Substitutions in a minibinder against a Bacillales core-binding domain protein

The target is a core-binding (CB) domain-containing protein from Bacillales.

Target sequence: MKQKEEFISWLNNHTKLSPSTSEKYAGAINTISKELKSYNLIDSSLYYFEDPVIIETYKLKYLSIEEFKVKDSRGNRMYSNALKRYKEYLESK

Starting binder sequence: MAALLRRRYPIRVEVIRAPPDQPEYSLARVQIGGASIEIPLAARPRRASEAELARAMGRAQVASEDPERRRRGRLLLRRQRRRILRAVLRALRQ

All structures and effects described here are predictions from a structural model, and none has been verified by measurement.

Variant 1. Y25N and E65F change two binder loop residues. Tyr25 lies against the target's Val53, Glu56, Thr57 and Leu60, and its backbone hydrogen-bonds to Thr57; Glu65 rests on the target's Tyr48. The pair may render the binder far less potent than the starting design, which remains the running best. No reliable complex is predicted. Asparagine probably covers too little of the helical surface beneath the tyrosine, but either substitution could be responsible.

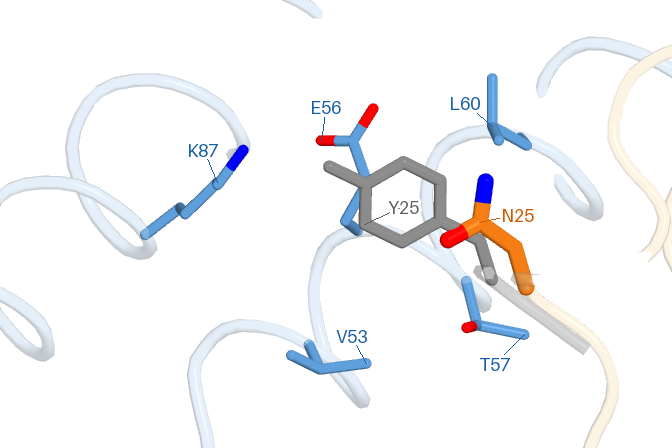
Y25N beside target Val53, Glu56, Thr57 and Leu60, with the old side chain in gray, the new one in orange and target residues in blue. These views use one predicted model apiece and draw its polar contacts as dashes; the text goes by what most predictions agree on, which may be fewer bonds.

Variant 2. E65L alone replaces the glutamate that touches the target's Tyr48. The mutant is classified as strongly affinity-reducing in the prediction, and its position on the target becomes uncertain. Leucine might seem a natural partner for an aromatic ring, so the contact does not explain the loss. This loop position may prefer a polar side chain.

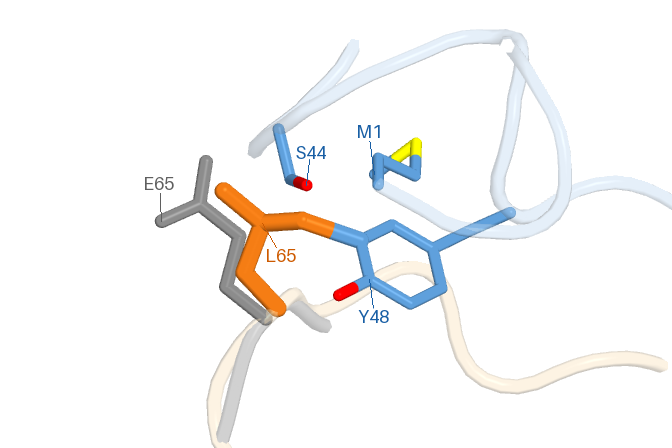
E65L with target Ser44 and Tyr48.

Variant 3. R29N and E38D shorten side chains on neighboring binder strands. Arg29 forms a salt bridge with the target's Asp43, hydrogen-bonds to the backbone of Asn40 and lies along Leu41 and Ile42; Glu38 touches the target's Phe49. The variant is dropped, as it is predicted to bind much worse. No dependable pose emerges. Asparagine lacks arginine's charge and reach, and aspartate may fall short of Phe49, but their effects cannot be separated.

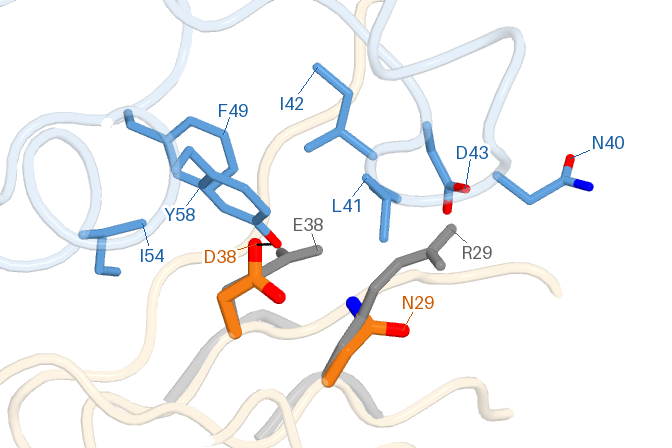
R29N and E38D with target Asn40 through Asp43 and Phe49.

Variant 4. S26D alters a loop serine that grazes the target's Thr57, and A56L alters an alanine in the binder's second helix with no lasting target contact. Together they may make the binder far less potent than the running best. The model cannot place this variant with confidence. A new charge near the interface or added bulk in the helix could be at fault, though the original contacts offer little explanation.

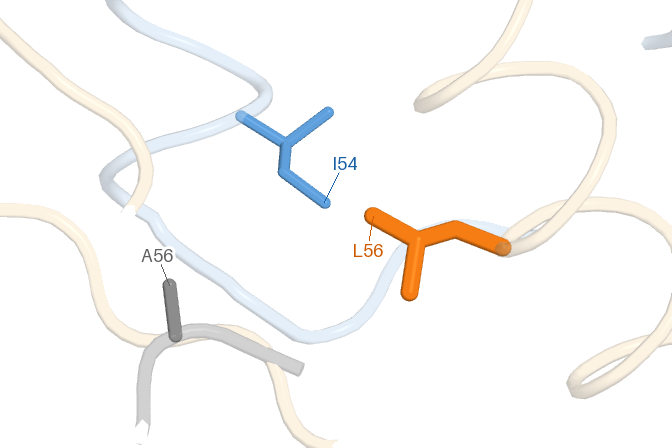
A56L near target Ile54, with the variant laid onto the earlier design's pose.

Variant 5. P40T replaces a proline in the binder's third strand that sits against the target's Val53 and Ile54. Its computed classification is strongly affinity-reducing, with no trustworthy complex. Proline offers a compact nonpolar ring and restrains the backbone. Threonine relaxes that restraint and brings a hydroxyl to a hydrophobic patch, and either could be costly.

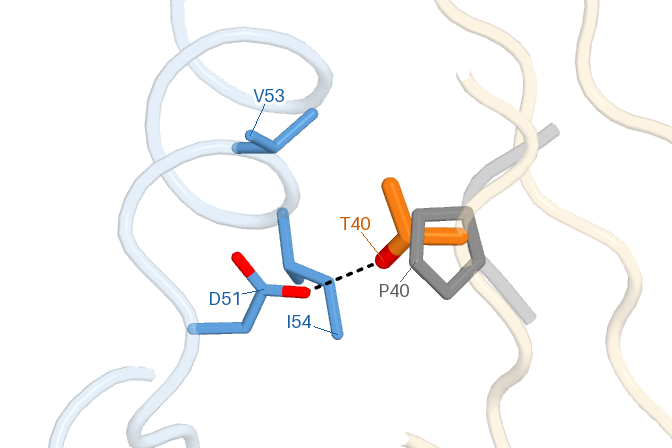
P40T with target Asp51, Val53 and Ile54.

Variant 6. Y25D is paired with Q61I. Binder Tyr25 covers the target helix from Val53 to Leu60, while binder Gln61 touches the target's Phe49, Glu50, Asp51 and Ile54 and hydrogen-bonds to the backbone of Glu50 and Asp51. Predicted binding is much worse, so the variant is dropped. Its docking is unresolved. Aspartate would put negative charge near the target's Glu56, and isoleucine cannot make side-chain hydrogen bonds; either or both may matter.

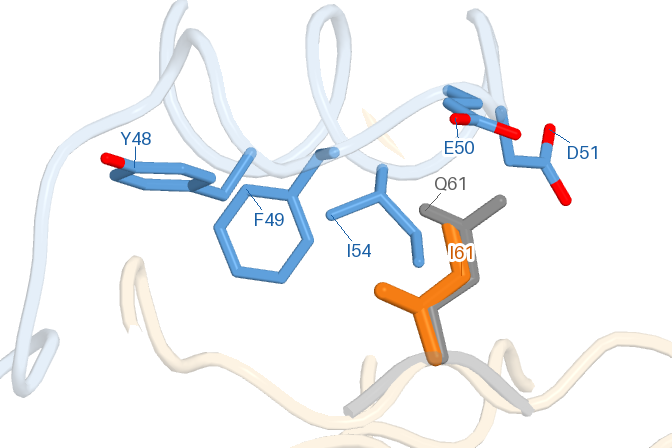
Q61I with target Phe49, Glu50, Asp51 and Ile54, the variant laid onto the earlier design's pose.

Variant 7. L27T changes a leucine in the binder's second strand that nestles against the target's Thr57 and Tyr58. It may render the binder less potent than the running best, and is not kept. Thr27 touches and hydrogen-bonds to Thr57 but no longer reaches Tyr58. Elsewhere, binder Ile16 gains contact with Thr57 as Tyr25 stops resting against it, and Glu38 hydrogen-bonds to Tyr58. The new polar bonds apparently do not repay the lost hydrophobic coverage.

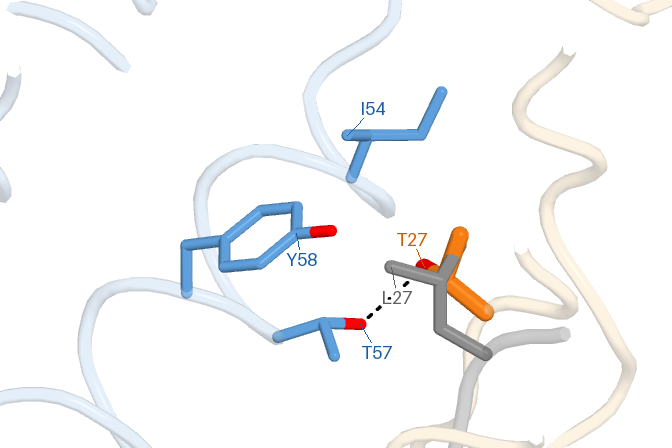
L27T with target Ile54, Thr57 and Tyr58.

Variant 8. Q80N shortens a residue in the binder's third helix that has no lasting contact with the target. The prediction classifies it as affinity-enhancing, and it becomes the running best. Asn80 also stays clear of the target. Binder Arg29 adds a hydrogen bond to the backbone of the target's Leu41, and Ala63 meets Tyr48, while Tyr25 and Ser36 lose nonbonded contact with Thr57 and Asp43, respectively. The benefit is presumably indirect, and its cause is unclear.

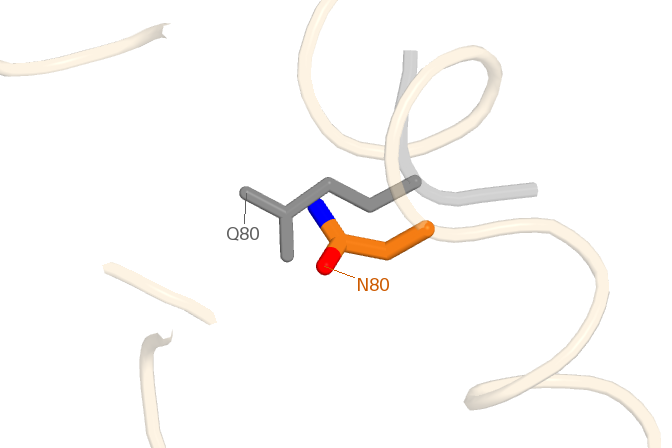
Q80N, with no target residue close enough to be drawn.

Variant 9. R29Y and S64D are added to the Q80N design. Arg29 pairs with the target's Asp43 and hydrogen-bonds to the backbone of Asn40 and Leu41; Ser64, in a loop, only brushes the target's Ser44 and Tyr48. This variant is dropped for much worse predicted binding, and has no well-defined pose. Removing a positive charge and adding a negative one plausibly suits this acidic region poorly, although the pairing leaves the cause open.

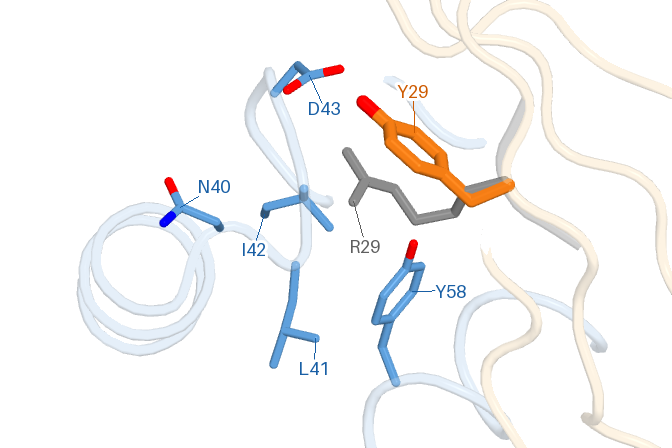
R29Y with target Asn40 through Asp43, the variant laid onto the earlier design's pose.

Variant 10. R59K and Q61N are both conservative substitutions. Binder Arg59 forms a salt bridge with the target's Asp51 and touches Val53; Gln61 hydrogen-bonds to the backbone of Glu50 and Asp51 and lies against Glu50 and Ile54. The pair may leave the binder less potent than the running best, and is not kept. Lys59 only just reaches Asp51, and Asn61 retains only Ile54. Binder Ser36 regains contact with Asp43, and the backbone of Ala63 bonds to Ser44, apparently without compensating. Reach and geometry seem to matter as well as chemical class.

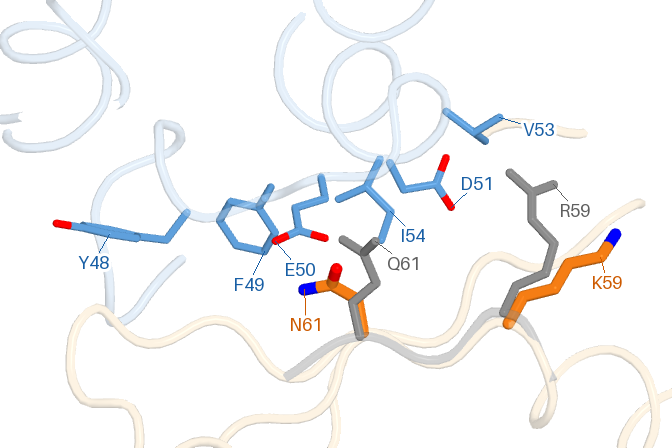
R59K and Q61N with target Glu50, Asp51, Val53 and Ile54.

Variant 11. L41V changes the binder's own Leu41, a loop residue with no persistent target contact. The mutant is classified as affinity-reducing in the model and is set aside. Val41 makes no persistent contact either, so the interface does not account for the result. The branched side chain might subtly alter the backbone next to binder Pro40 in this design.

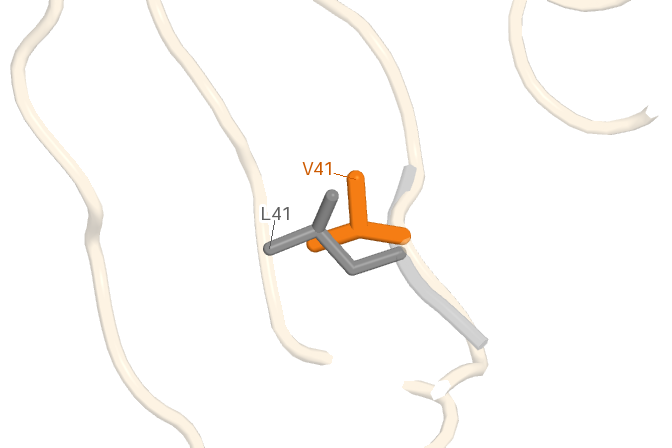
Binder substitution L41V, with no target residue close enough to be drawn.

Variant 12. Q61R replaces the glutamine that hydrogen-bonds to the backbone of the target's Glu50 and Asp51. The variant is dropped, with binding predicted to be much worse and no reliable placement. A positive charge looks attractive beside these acids, but glutamine's bonds go to their main chain. Taken with the isoleucine and asparagine variants, this suggests a site that needs an amide at just this length.

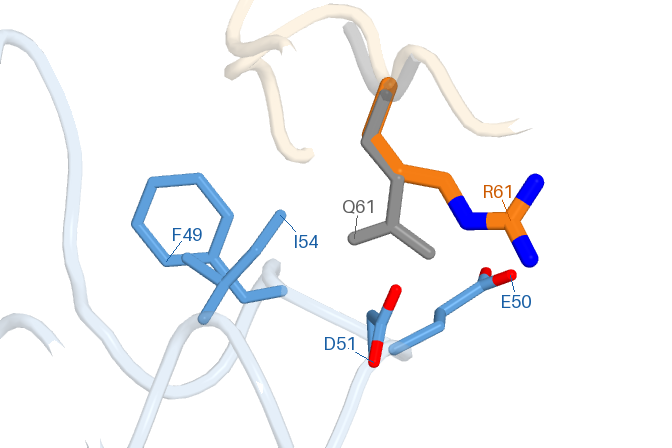
Q61R with target Phe49, Glu50, Asp51 and Ile54, the variant laid onto the earlier design's pose.

Variant 13. R29Y is now made alone, replacing the arginine that engages the target loop from Asn40 to Asp43. It may render the binder far less potent than the running best. The complex is again uncertain, so this substitution is enough to produce a loss like that of variant 9. Tyrosine is large, but like asparagine it presumably cannot supply both a salt bridge and hydrogen bonds to the target backbone.

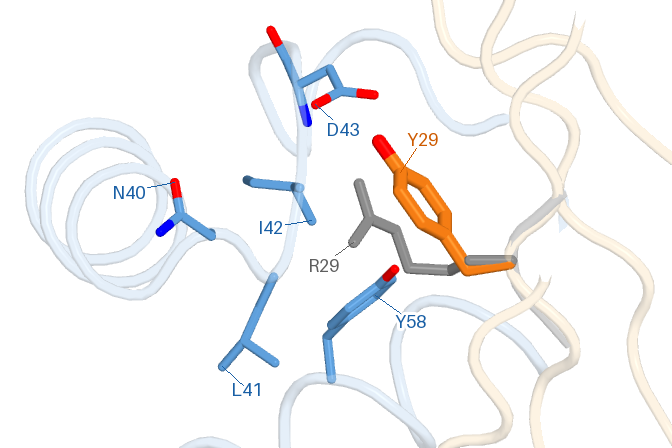
R29Y with target Asn40, Leu41, Ile42 and Asp43, the variant laid onto the earlier design's pose.

Variant 14. E24D shortens a loop residue that lightly touches the target's Val53, and P40T replaces the proline now resting on the target's Ile54. The predicted classification is strongly affinity-reducing, and the model settles on no credible pose. P40T alone behaved this way in the starting design, so it may suffice here, and little can be concluded about Asp24.

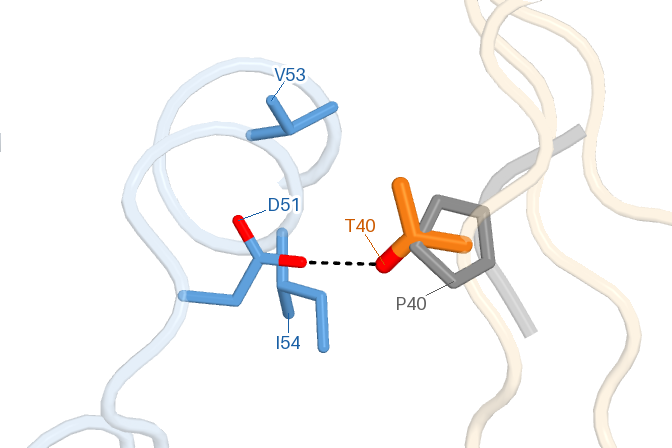
P40T with target Asp51, Val53 and Ile54.

Variant 15. E24M puts a nonpolar side chain in place of the glutamate that skims the target's Val53. The variant is expected to bind much worse and is dropped. Met24 finds no stable contact, and although binder Pro40 regains Val53, the backbone of Tyr25 loses its hydrogen bond to the target's Thr57. Glu24 may therefore help set the shape of the loop that presents Tyr25.

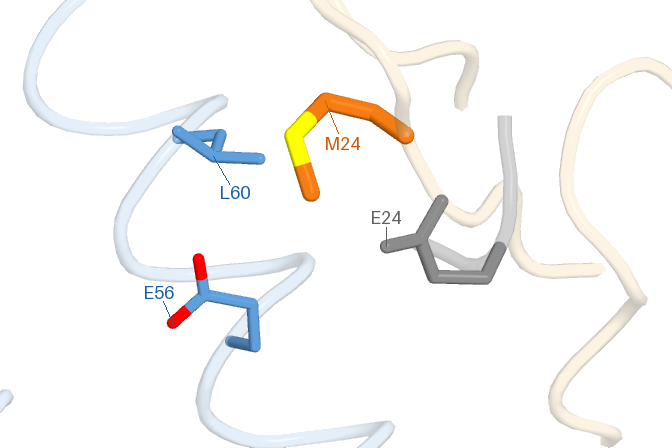
E24M with target Glu56 and Leu60, the old binder laid onto the new pose.

Variant 16. Y25K replaces the tyrosine lying over the target's Val53, Glu56 and Leu60, and Q31R replaces a second-strand glutamine now in only marginal contact with the target's Asp43. The pair may make the binder far less potent than the running best. No convincing complex forms in the model, although each new positive charge has a target acid nearby. Every variant lacking Tyr25 has fared badly, which suggests that the ring matters, but each also carries another substitution.

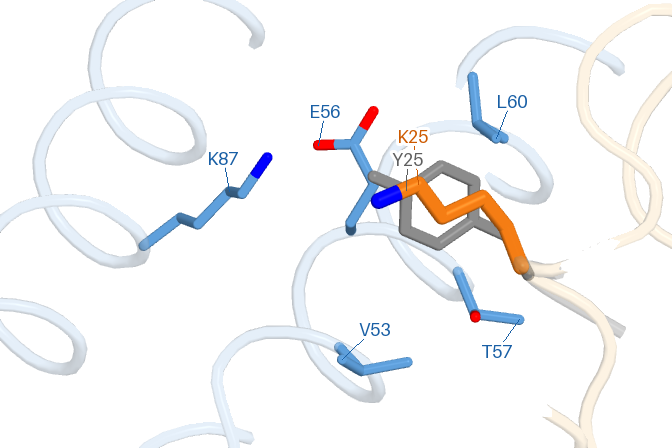
Y25K with target Val53, Glu56, Thr57 and Leu60.

Variant 17. Q31E changes the glutamine at the edge of the target's Asp43, and E38Y changes the glutamate that touches the target's Phe49. The mutant is classified as affinity-enhancing in the prediction, and both substitutions join Q80N in the running best. Tyr38 fits against the target's Ile42, Phe49 and Tyr58 and hydrogen-bonds to the backbone of Asp43. Glu31 sits near the like charge of Asp43, and binder Gln61 loses its bond to Asp51. Filling a hydrophobic patch with an aromatic ring is the likelier source of the gain, but neither substitution is tested alone.

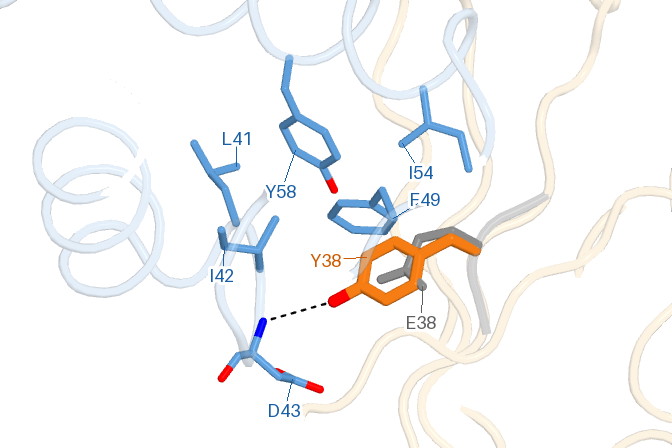
E38Y with target Ile42, Asp43, Phe49 and Tyr58.

Variant 18. L5P, in the binder's first helix, is combined with L41V; neither leucine has a lasting target contact. The variant shows essentially no gain and no loss in predicted binding, and is not adopted. Both new residues stay off the target. Binder Tyr38 gains a hydrogen bond to Asp43 and the backbone of Ala63 gains one to Ser44, while Arg29 loses its bond to the target's Leu41. The earlier cost of L41V is not evident, perhaps because of the changed background or the accompanying proline.

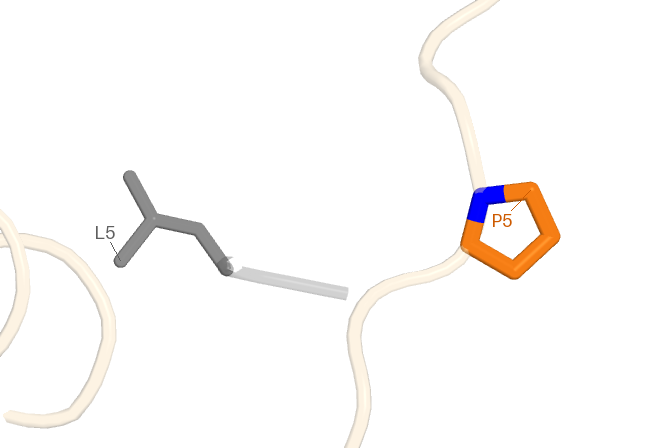
L5P, with the old binder laid onto the new pose and no target residue close enough to be drawn.

Variant 19. E14Q changes a first-strand residue that grazes the target's Asn40 and Leu41, and E31P removes the glutamate beside the target's Asp43. The pair may leave the binder about as potent as the running best, which is retained. Gln14 hydrogen-bonds to the backbone of Asn40, and Pro31 has no stable contact. Binder Ile16 reaches the target's Leu41 and Tyr38 adds a bond to Asp43, but Arg29 loses its bond to Leu41 and Ala63 leaves Tyr48. These changes may roughly cancel, and Glu31 appears dispensable.

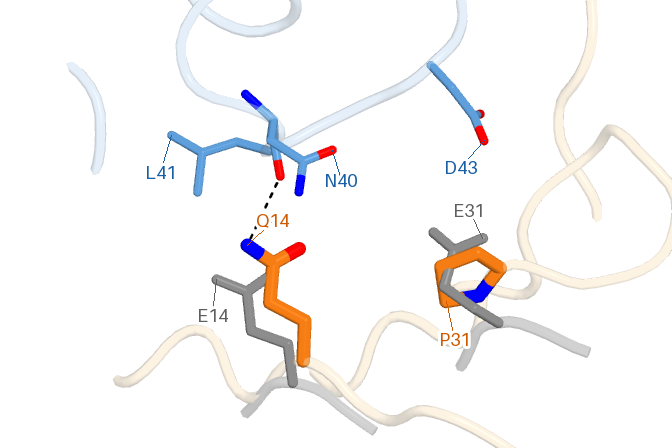
E14Q and E31P with target Asn40, Leu41 and Asp43.

The best design overall is variant 17, carrying Q31E, E38Y and Q80N. Its interface is modelled with confidence, and it is predicted to bind far better than the starting design.

Final binder sequence: MAALLRRRYPIRVEVIRAPPDQPEYSLARVEIGGASIYIPLAARPRRASEAELARAMGRAQVASEDPERRRRGRLLLRRNRRRILRAVLRALRQ

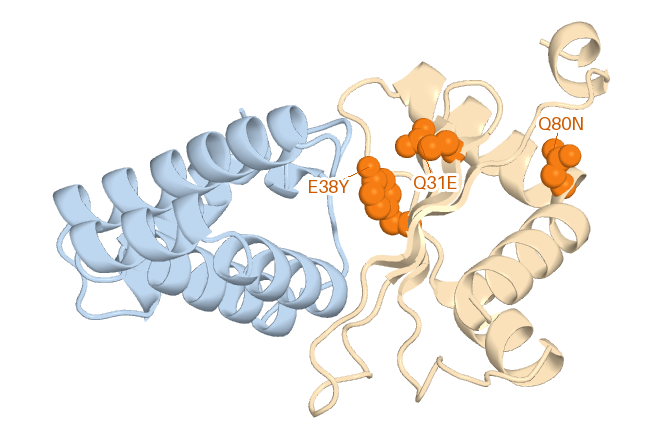
The whole final complex, with the target in pale blue, the binder in pale orange and side chains that differ from the start as orange spheres.

The predictions favor a binder that covers the target's hydrophobic surface and anchors itself to the adjoining loops. Along the target helix from Val53 to Lys61, they favor leucine at binder position 27, proline at 40 and probably an aromatic ring at 25, supported by Ile16, Pro19 and Gln22. The patch formed by the target's Ile42, Phe49 and Tyr58 appears to suit tyrosine at binder position 38, which can also bond to the backbone of Asp43.

At the target's loops, the favored side chains are long and polar: arginine at binder position 29 for Asp43 and the nearby backbone, glutamine at 61 for the backbone of Glu50, and probably arginine at 59 for Asp51. The models also prefer to keep binder Glu24 and Glu65, despite their modest contacts, and Asn80 for reasons the interface does not reveal. They disfavor shortening the polar anchors, trading hydrophobic coverage for a hydroxyl, making those two glutamates nonpolar, and adding positive charge merely because a target acid is close.